The target was a bacterial YegP family protein, or possibly one domain of it: MSAYFKLFKASNGQYFFTLHSSGNHETVLNASETYHTKQGAQNGIDSVKSNAPAASNYTKQTDASGQYRFRLQAQNNKAIGVSEAYTTAQNRDNGITWVMNNAPGATTVDHT

The starting binder was a nanobody, numbered here sequentially rather than by an antibody scheme: QVQLQESGGGLVQAGGSLRLSCAASGSILLIPKMGWYRQAPGKQRELVAAITFTGRIIYANSVKGRFTISRDNAANTVYLQMNSLKPEDTAVYYCNVEIFDDSGRFQEYWGQGTQVTVSS

The predicted pose of the binder on its target:
């Protein structure tokens, strides 16, 4: 099962990325913010790839509705990605493992 | 700072139709993904359908061919047309939106839920 990033330009001129599973094409990770330039968004993708392998870069949250999420952080503790919502903590933890294993080798599909 | 307005739920006979809507308003730069989840008593909340700002659509297997999701980007509104309803579709339906706010930060919002009841 491989993974890919999508890189987008929104109608307002800003850029963002998403990380997807190739098997079901579901979004696994969203950029935690938009970027003013395409290169900024690409740097964000590269940061996800480089930070994904280390479990210590992940933080776990439960939102107010009881859904589970994780965030991937850069070494300066800045969030670079926010997961989809999961209905169980186990599925959220499986999502972390999936990102750790699959994001570093993912290719980018440029939709800009 | 973002508000969700859900509507369209209610009681319907099996085989009937309902259309849910959810309008997002407030501090919104763009909305990458909108969708619907549902939760029946004693069950986990599950994805029903989602639609991205590029128009890519995901359906749960249990609703494929009966439900249609769409969005109106000018109105920041997502719709769920539910046809051929079954008693098994009875649940509280929740709107879910993923948003970049005016500062460019990713945020997620959930609606309060709307009850859909399908009588046999």
């Amino acid at each position: 099962m491989s993974a890919y990033f999508k890189l987008f330009k929104a109608s307002n001129g800003q850029y963002f990325f998403t990380l997807h599973s190739s098997g079901n094409h579901e979004t696994v990770l969203n950029a935690s913010e938009t970027y003013h330039t395409k290169q900024g968004a690409q740097n964000g993708i590269d940061s996800v790839k480089s930070n994904a392998p280390a479990a210590s870069n992940y933080t776990k949250q439960t939102d107010a509705s009881g859904q589970y999420r994780f965030r991937l952080q850069a070494q300066n503790n800045k969030a670079i990605g926010v997961s989809e919502a999961y209905t169980t903590a186990q599925n959220r933890d499986n999502g972390i493992t999936w990102v750790m294993n699959n994001a570093p080798g993912a290719t980018t599909v440029d939709h800009t | 700072q973002v508000q969700l307005q859900e509507s369209g739920g209610g009681l319907v006979q099996a085989g009937g139709s309902l259309r849910l809507s959810c309008a997002a308003s407030g501090s919104i730069l763009l909305i990458p993904k909108m969708g619907w989840y549902r939760q029946a008593p004693g069950k986990q909340r599950e994805l029903v359908a989602a639609i991205t700002f590029t128009g890519r659509i995901i359906y749960a297997n249990s609703v494929k061919g009966r439900f249609t999701i769409s969005r109106d980007n000018a109105a920041n509104t997502v719709y769920l047309q539910m046809n051929s309803l079954k008693p098994e579709d009875t649940a509280v339906y929740y709107c879910n939106v993923e948003i970049f706010d005016d500062s460019g930060r990713f945020q997620e919002y959930w609606g309060q839920g709307t009850q859909v009841t399908v009588s046999s």

The site spanned several target strands and their neighbouring loops. The binder's CDR1 and CDR2 met the region around the target's F8 and F16. CDR3 formed backbone hydrogen bonds with the target's S32 and T34 and reached across to its R69. Every structure and outcome below reflects what a computer model predicted, not what a laboratory measured.

Trial 1 was T54I+F106L. In CDR2, T54 had touched the target's F8; in CDR3, F106 had rested against the target's N30, S32 and V82, with a backbone hydrogen bond to S32. The variant's predicted affinity sank below that of the starting design, which was retained. The model could not place the binder reliably. Leucine may have covered the patch less well than a flat ring, but either replacement could have been responsible.

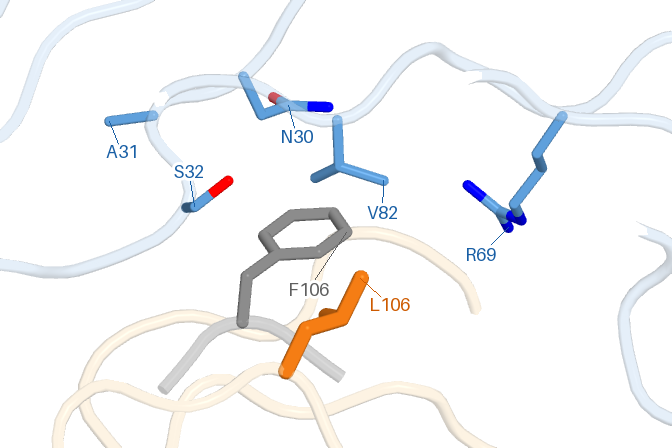
F106L beside the target's N30, S32 and V82, with the old side chain gray, the new one orange and target residues blue. Throughout, dashed lines are the polar contacts of just the one model drawn; the discussion ignores those that don't recur across predictions.

Trial 2, P32S+F106L, paired the same leucine with a replacement in CDR1, where P32 had contacted the target's F16. Bearing both, the binder was predicted to bind less strongly, and the starting design stayed. Again no dependable arrangement emerged. The recurrence cast suspicion on L106, although serine also gave up proline's rigidity and nonpolar surface.

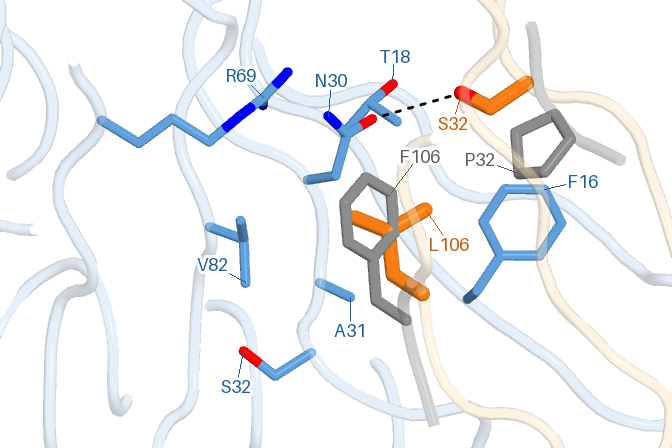
P32S and F106L with the target's F16, N30, S32 and V82.

Trial 3 was L30I+T54E. L30 in CDR1 had touched the target's F16, and T54 its F8. The variant was expected to bind more tightly and became the best design so far. I30 reached the target's A10 as well as F16, while the binder's F53 lost its contacts with F8 and F16. E54 kept the F8 contact and added a salt bridge to the target's K6. Pairing that lysine plausibly helped, though the two replacements were not separated.

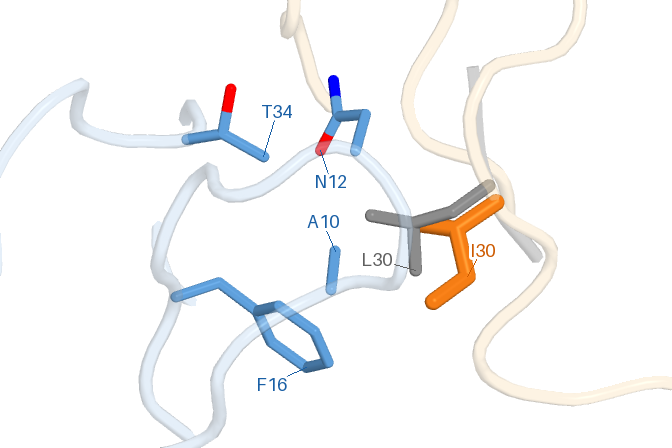
L30I near the target's A10 and F16.

Trial 4 was I58F+F100I. I58 in CDR2 had lain against the target's E26, and F100 in CDR3 against its F16, A31, E33 and T34. Predicted engagement of the target waned sharply, and the pair was discarded. No reliable complex was modelled. Isoleucine may have failed to fill the ring's space, or a bulky phenylalanine may have sat badly beside the acidic E26.

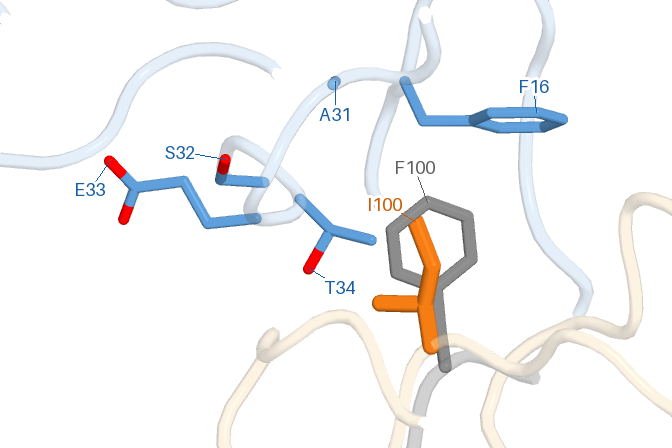
F100I among the target's F16, A31, E33 and T34.

Trial 5, E98D+F106Y, altered two CDR3 residues. E98 had formed a salt bridge with the target's R69, and F106 still covered its N30, S32 and V82. Predicted affinity stayed about level with the best design so far, so neither replacement was kept. D98 preserved the bridge but lay near the target's like-charged E84. Y106 retained the ring's contacts and added a hydrogen bond to N30. Small gains and costs may have cancelled, or neither mattered much.

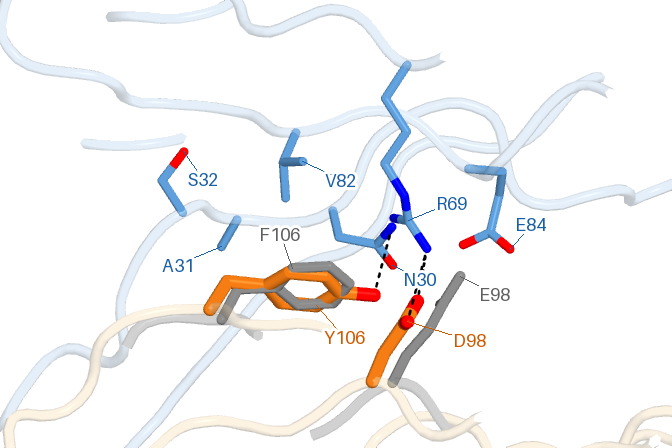
E98D and F106Y with the target's N30, R69, V82 and E84.

Trial 6 was E54T+F106Y. E54 had paired with the target's K6 and touched F8, while F106 held its usual contacts around the target's S32. With these replacements, the binder was predicted to bind far less strongly, and both were dropped. Its position on the target became uncertain. Since Y106 had been tolerated in trial 5, losing the bridge to K6 was the likelier cause.

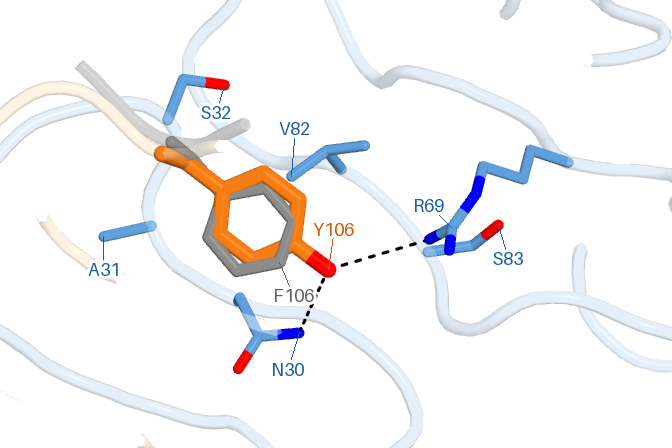
F106Y beside the target's N30, S32 and V82.

Trial 7 made the single replacement I30H, at a residue that had touched the target's A10 and F16. The variant was expected to bind much more weakly than the best design so far and was set aside. The model found no convincing placement. This nonpolar patch had accommodated leucine and isoleucine, so histidine's polar, flat ring was probably a poor match.

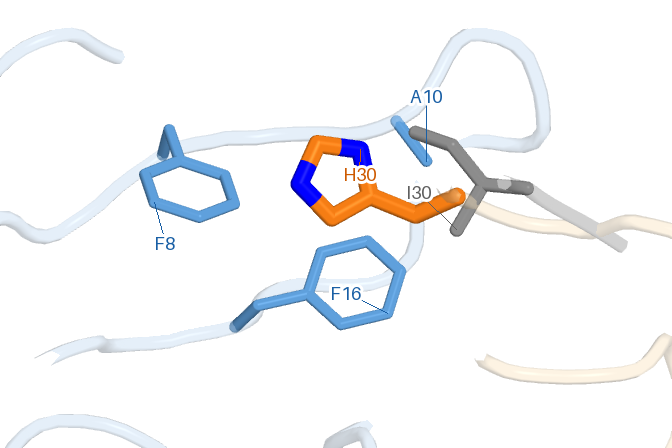
I30H near the target's F8, A10 and F16.

Trial 8 was F100L alone, changing the ring that met the target's F16, A31, E33 and T34. Computed engagement fell steeply, and F100 stayed. No trustworthy complex remained to inspect. Leucine is also hydrophobic, so the position apparently needed phenylalanine's size or aromatic shape. This suggested that F100I could have accounted for much of trial 4.

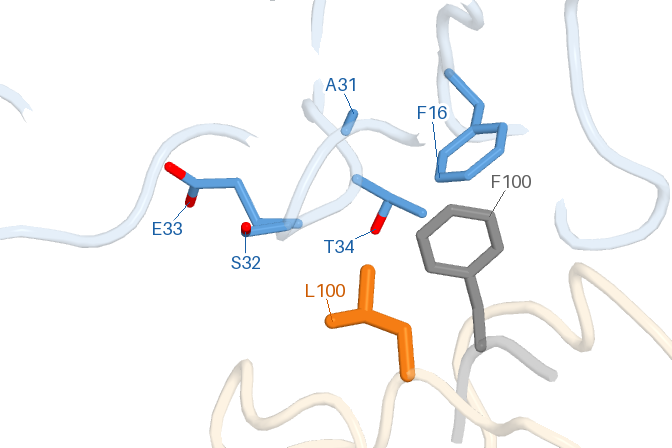
F100L among the target's F16, A31, E33 and T34.

Trial 9 was I58R+E98D. I58 had touched the target's E26, and E98 had paired with its R69. Predicted affinity rose, making this the best design so far. R58 formed a salt bridge with E26, and D98 kept the one with R69. In the framework, R45 gained contact with the target's S65 as W110 lost its hydrogen bond there. Because E98D had appeared in a level result before, the new charge pair was the more plausible source of the gain.

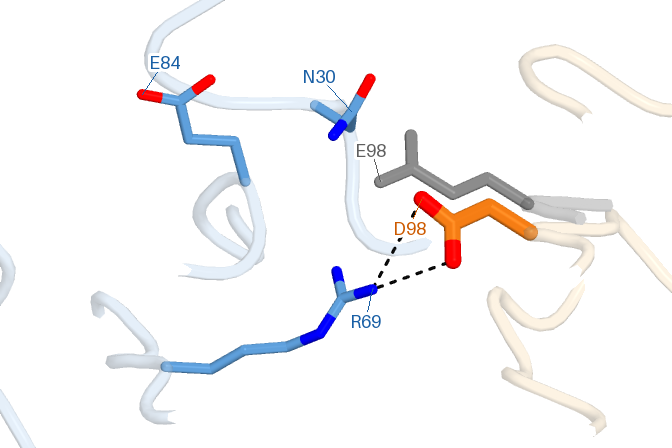
E98D with the target's N30, R69 and E84.

Trial 10 was I99L, at a CDR3 residue with no consistent target contact. Bearing this replacement, the binder was predicted to bind more strongly, and it became the best design so far. L99 made no lasting contact either. However, framework Y37 now touched the target's T87, and R45 traded simple contact with S65 for a hydrogen bond while also reaching Q67. The effect was presumably indirect, perhaps through the way CDR3 settled.

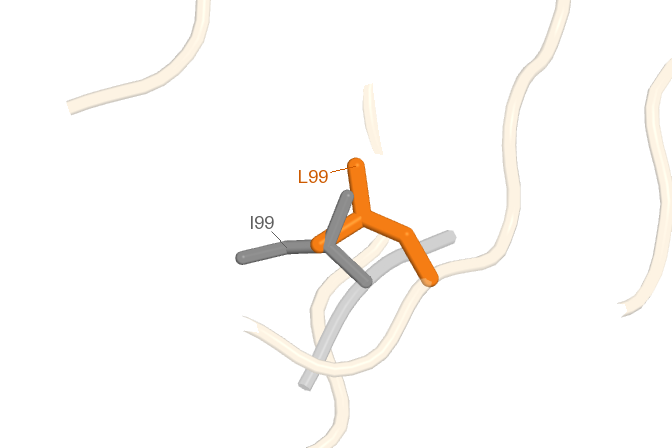
I99L, with no target residue close enough to be drawn.

Trial 11, F100N, returned to the ring lying against the target's F16, A31, E33 and T34. The variant was expected to bind far more weakly and was not kept. N100 still touched F16 and T34 but lost A31 and E33, and the framework contacts with the target's T87 and Q67 from Y37 and R45 disappeared. Like leucine and isoleucine, the small polar amide seemed unable to stand in for a broad ring.

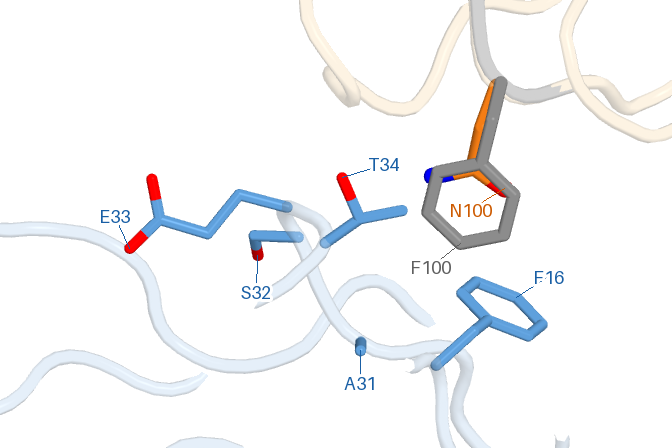
F100N among the target's F16, A31, E33 and T34.

Trial 12 was R58K+E108Q. R58 had paired with the target's E26; E108 in CDR3 had bridged to its R69 while lying near the acidic D63. Predicted engagement waned, leaving the best design so far in place. K58 preserved the bridge to E26. Q108 made hydrogen bonds to R69 and the backbone of the target's S83, but no salt bridge. Losing that charge pair probably outweighed any relief from D63, though lysine may have contributed.

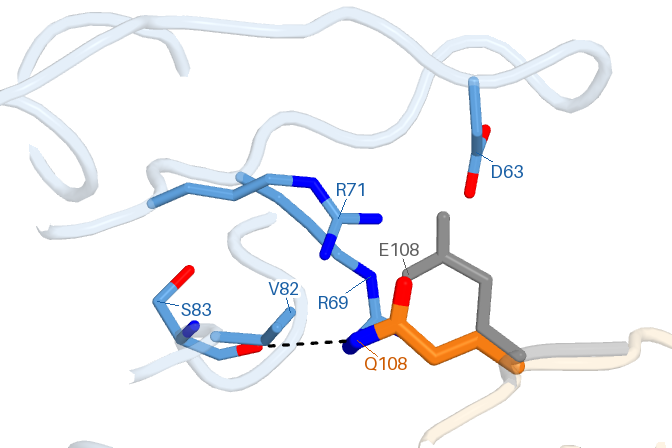
E108Q near the target's D63, R69 and S83.

Trial 13, F53H+R56I, changed two CDR2 residues. F53 no longer had a regular target contact, while R56 touched the target's H25 and sat near its like-charged K6. Predicted affinity rose, and the variant became the best design so far. H53 also stayed largely clear of the target, and I56 only grazed K6 and H25. Removing a positive charge beside K6 offered the simplest explanation, although histidine's share was unknown.

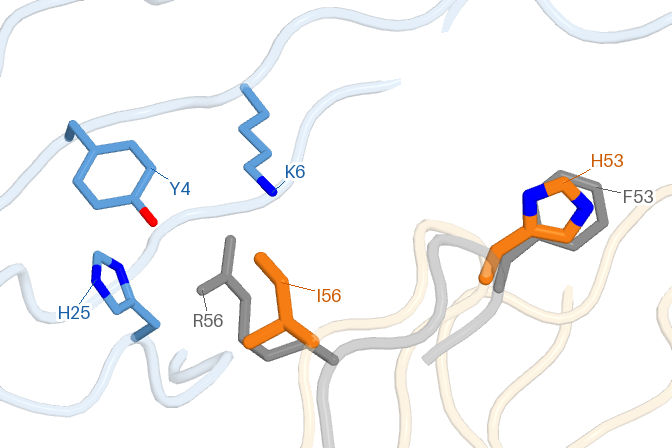
F53H and R56I with the target's Y4, K6 and H25.

Trial 14 was L29R+K33R, both in CDR1. L29 had rested against the target's A10 and N12, and K33 had formed a salt bridge with its E84. So altered, the binder was predicted to bind much less strongly, and the pair was rejected. R29 kept N12 and made hydrogen bonds to the target's Q14 and T34, but lost A10. R33 scarcely reached E84. The new bonds apparently could not repay the lost nonpolar contact, the lost bridge, or both.

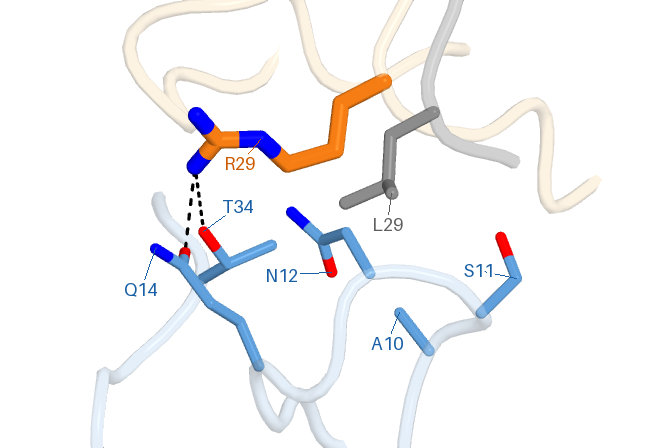
L29R near the target's A10, N12, Q14 and T34.

Trial 15 was I30L+Q107R. I30 had touched the target's F16, while Q107 in CDR3 had no persistent contact. The variant was expected to bind more weakly than the best design so far, which stood. L30 touched both A10 and F16, and R107 found no steady partner. The contacts did not explain the decline, and either replacement could have caused it.

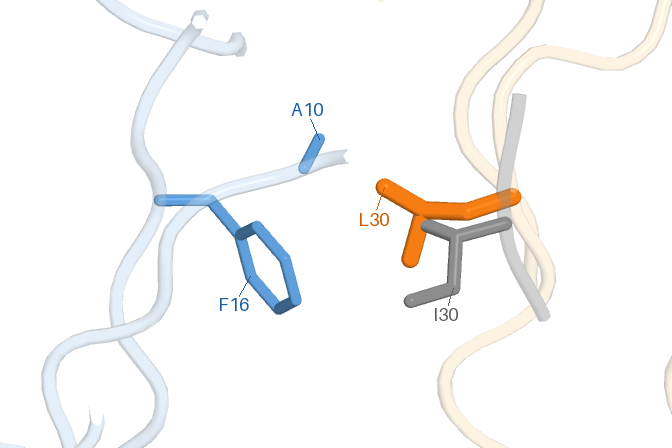
I30L beside the target's A10 and F16.

Trial 16 was P32L, at the proline lying against the target's F16. Predicted engagement persisted essentially unchanged, and proline was retained. L32 kept F16 and reached the target's N30, while H53 gained contacts with F8 and F16. Elsewhere, R45 lost a backbone hydrogen bond to the target's T87, and W110 lost contact with its A85. The position seemed to accept another nonpolar residue without net benefit.

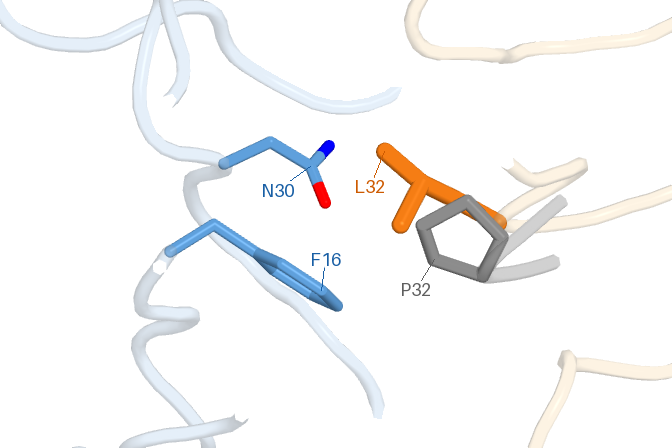
P32L with the target's F16 and N30.

Trial 17 was T52D+E108D. T52 in CDR2 had only brushed the target's T27, and E108 had bridged to its R69. Predicted affinity stayed about level, so the pair was not adopted. D52 approached the target's K6 without forming a salt bridge. D108 kept the bridge to R69, though near the like-charged D63. Set beside trial 12, this suggested that charge mattered more than length at position 108.

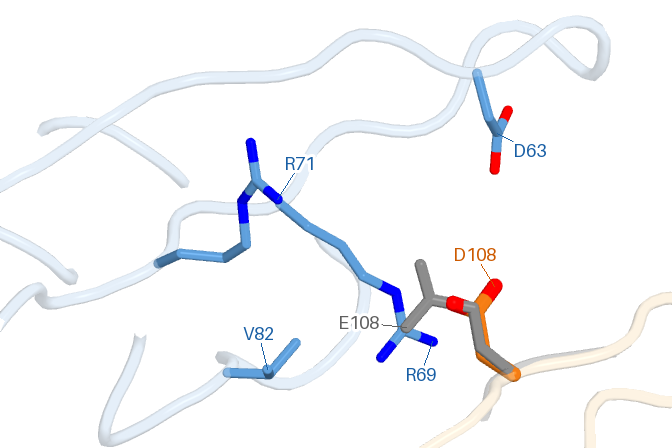
E108D near the target's D63, R69 and R71.

The best design overall came from trial 13 and carried L30I+F53H+T54E+R56I+I58R+E98D+I99L. It was predicted to bind far better than the start, with a confidently modelled interface: QVQLQESGGGLVQAGGSLRLSCAASGSILIIPKMGWYRQAPGKQRELVAAITHEGIIRYANSVKGRFTISRDNAANTVYLQMNSLKPEDTAVYYCNVDLFDDSGRFQEYWGQGTQVTVSS

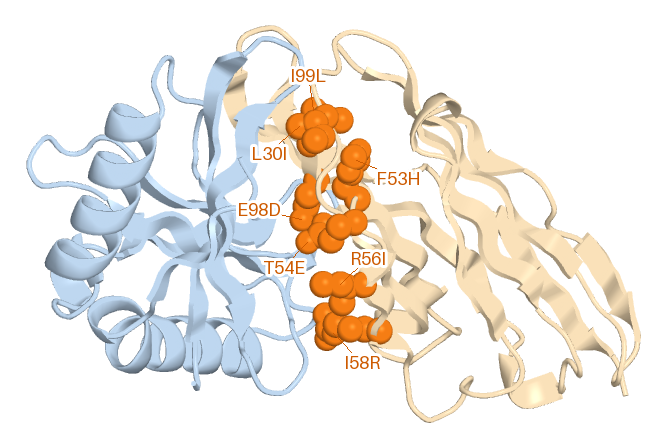
The final complex, with the target pale blue, the binder pale orange and side chains that differ from the start as orange spheres.

For this target, the predictions favored a nonpolar core with matched charges around it. The binder's F100 was the clearest requirement, covering the target's F16, A31, E33 and T34. Nonpolar L29, I30 and P32 suited the target's A10 and F16 patch. An aromatic ring at 106 suited its N30, S32 and V82, alongside backbone hydrogen bonds from binder positions 104 and 106. Framework Y37, R45 and W110 extended the interface, apparently helped by leucine at 99.

Around that core, the predictions favored glutamate at 54 facing the target's K6, acids at 98 and 108 facing its R69, arginine at 58 near its E26, and lysine at 33 facing its E84. They argued against a smaller side chain at 100 or histidine at 30. Less certainly, because those replacements came in pairs, they also argued against leucine at 106, a positive charge at 56, and neutral residues at 54 or 108.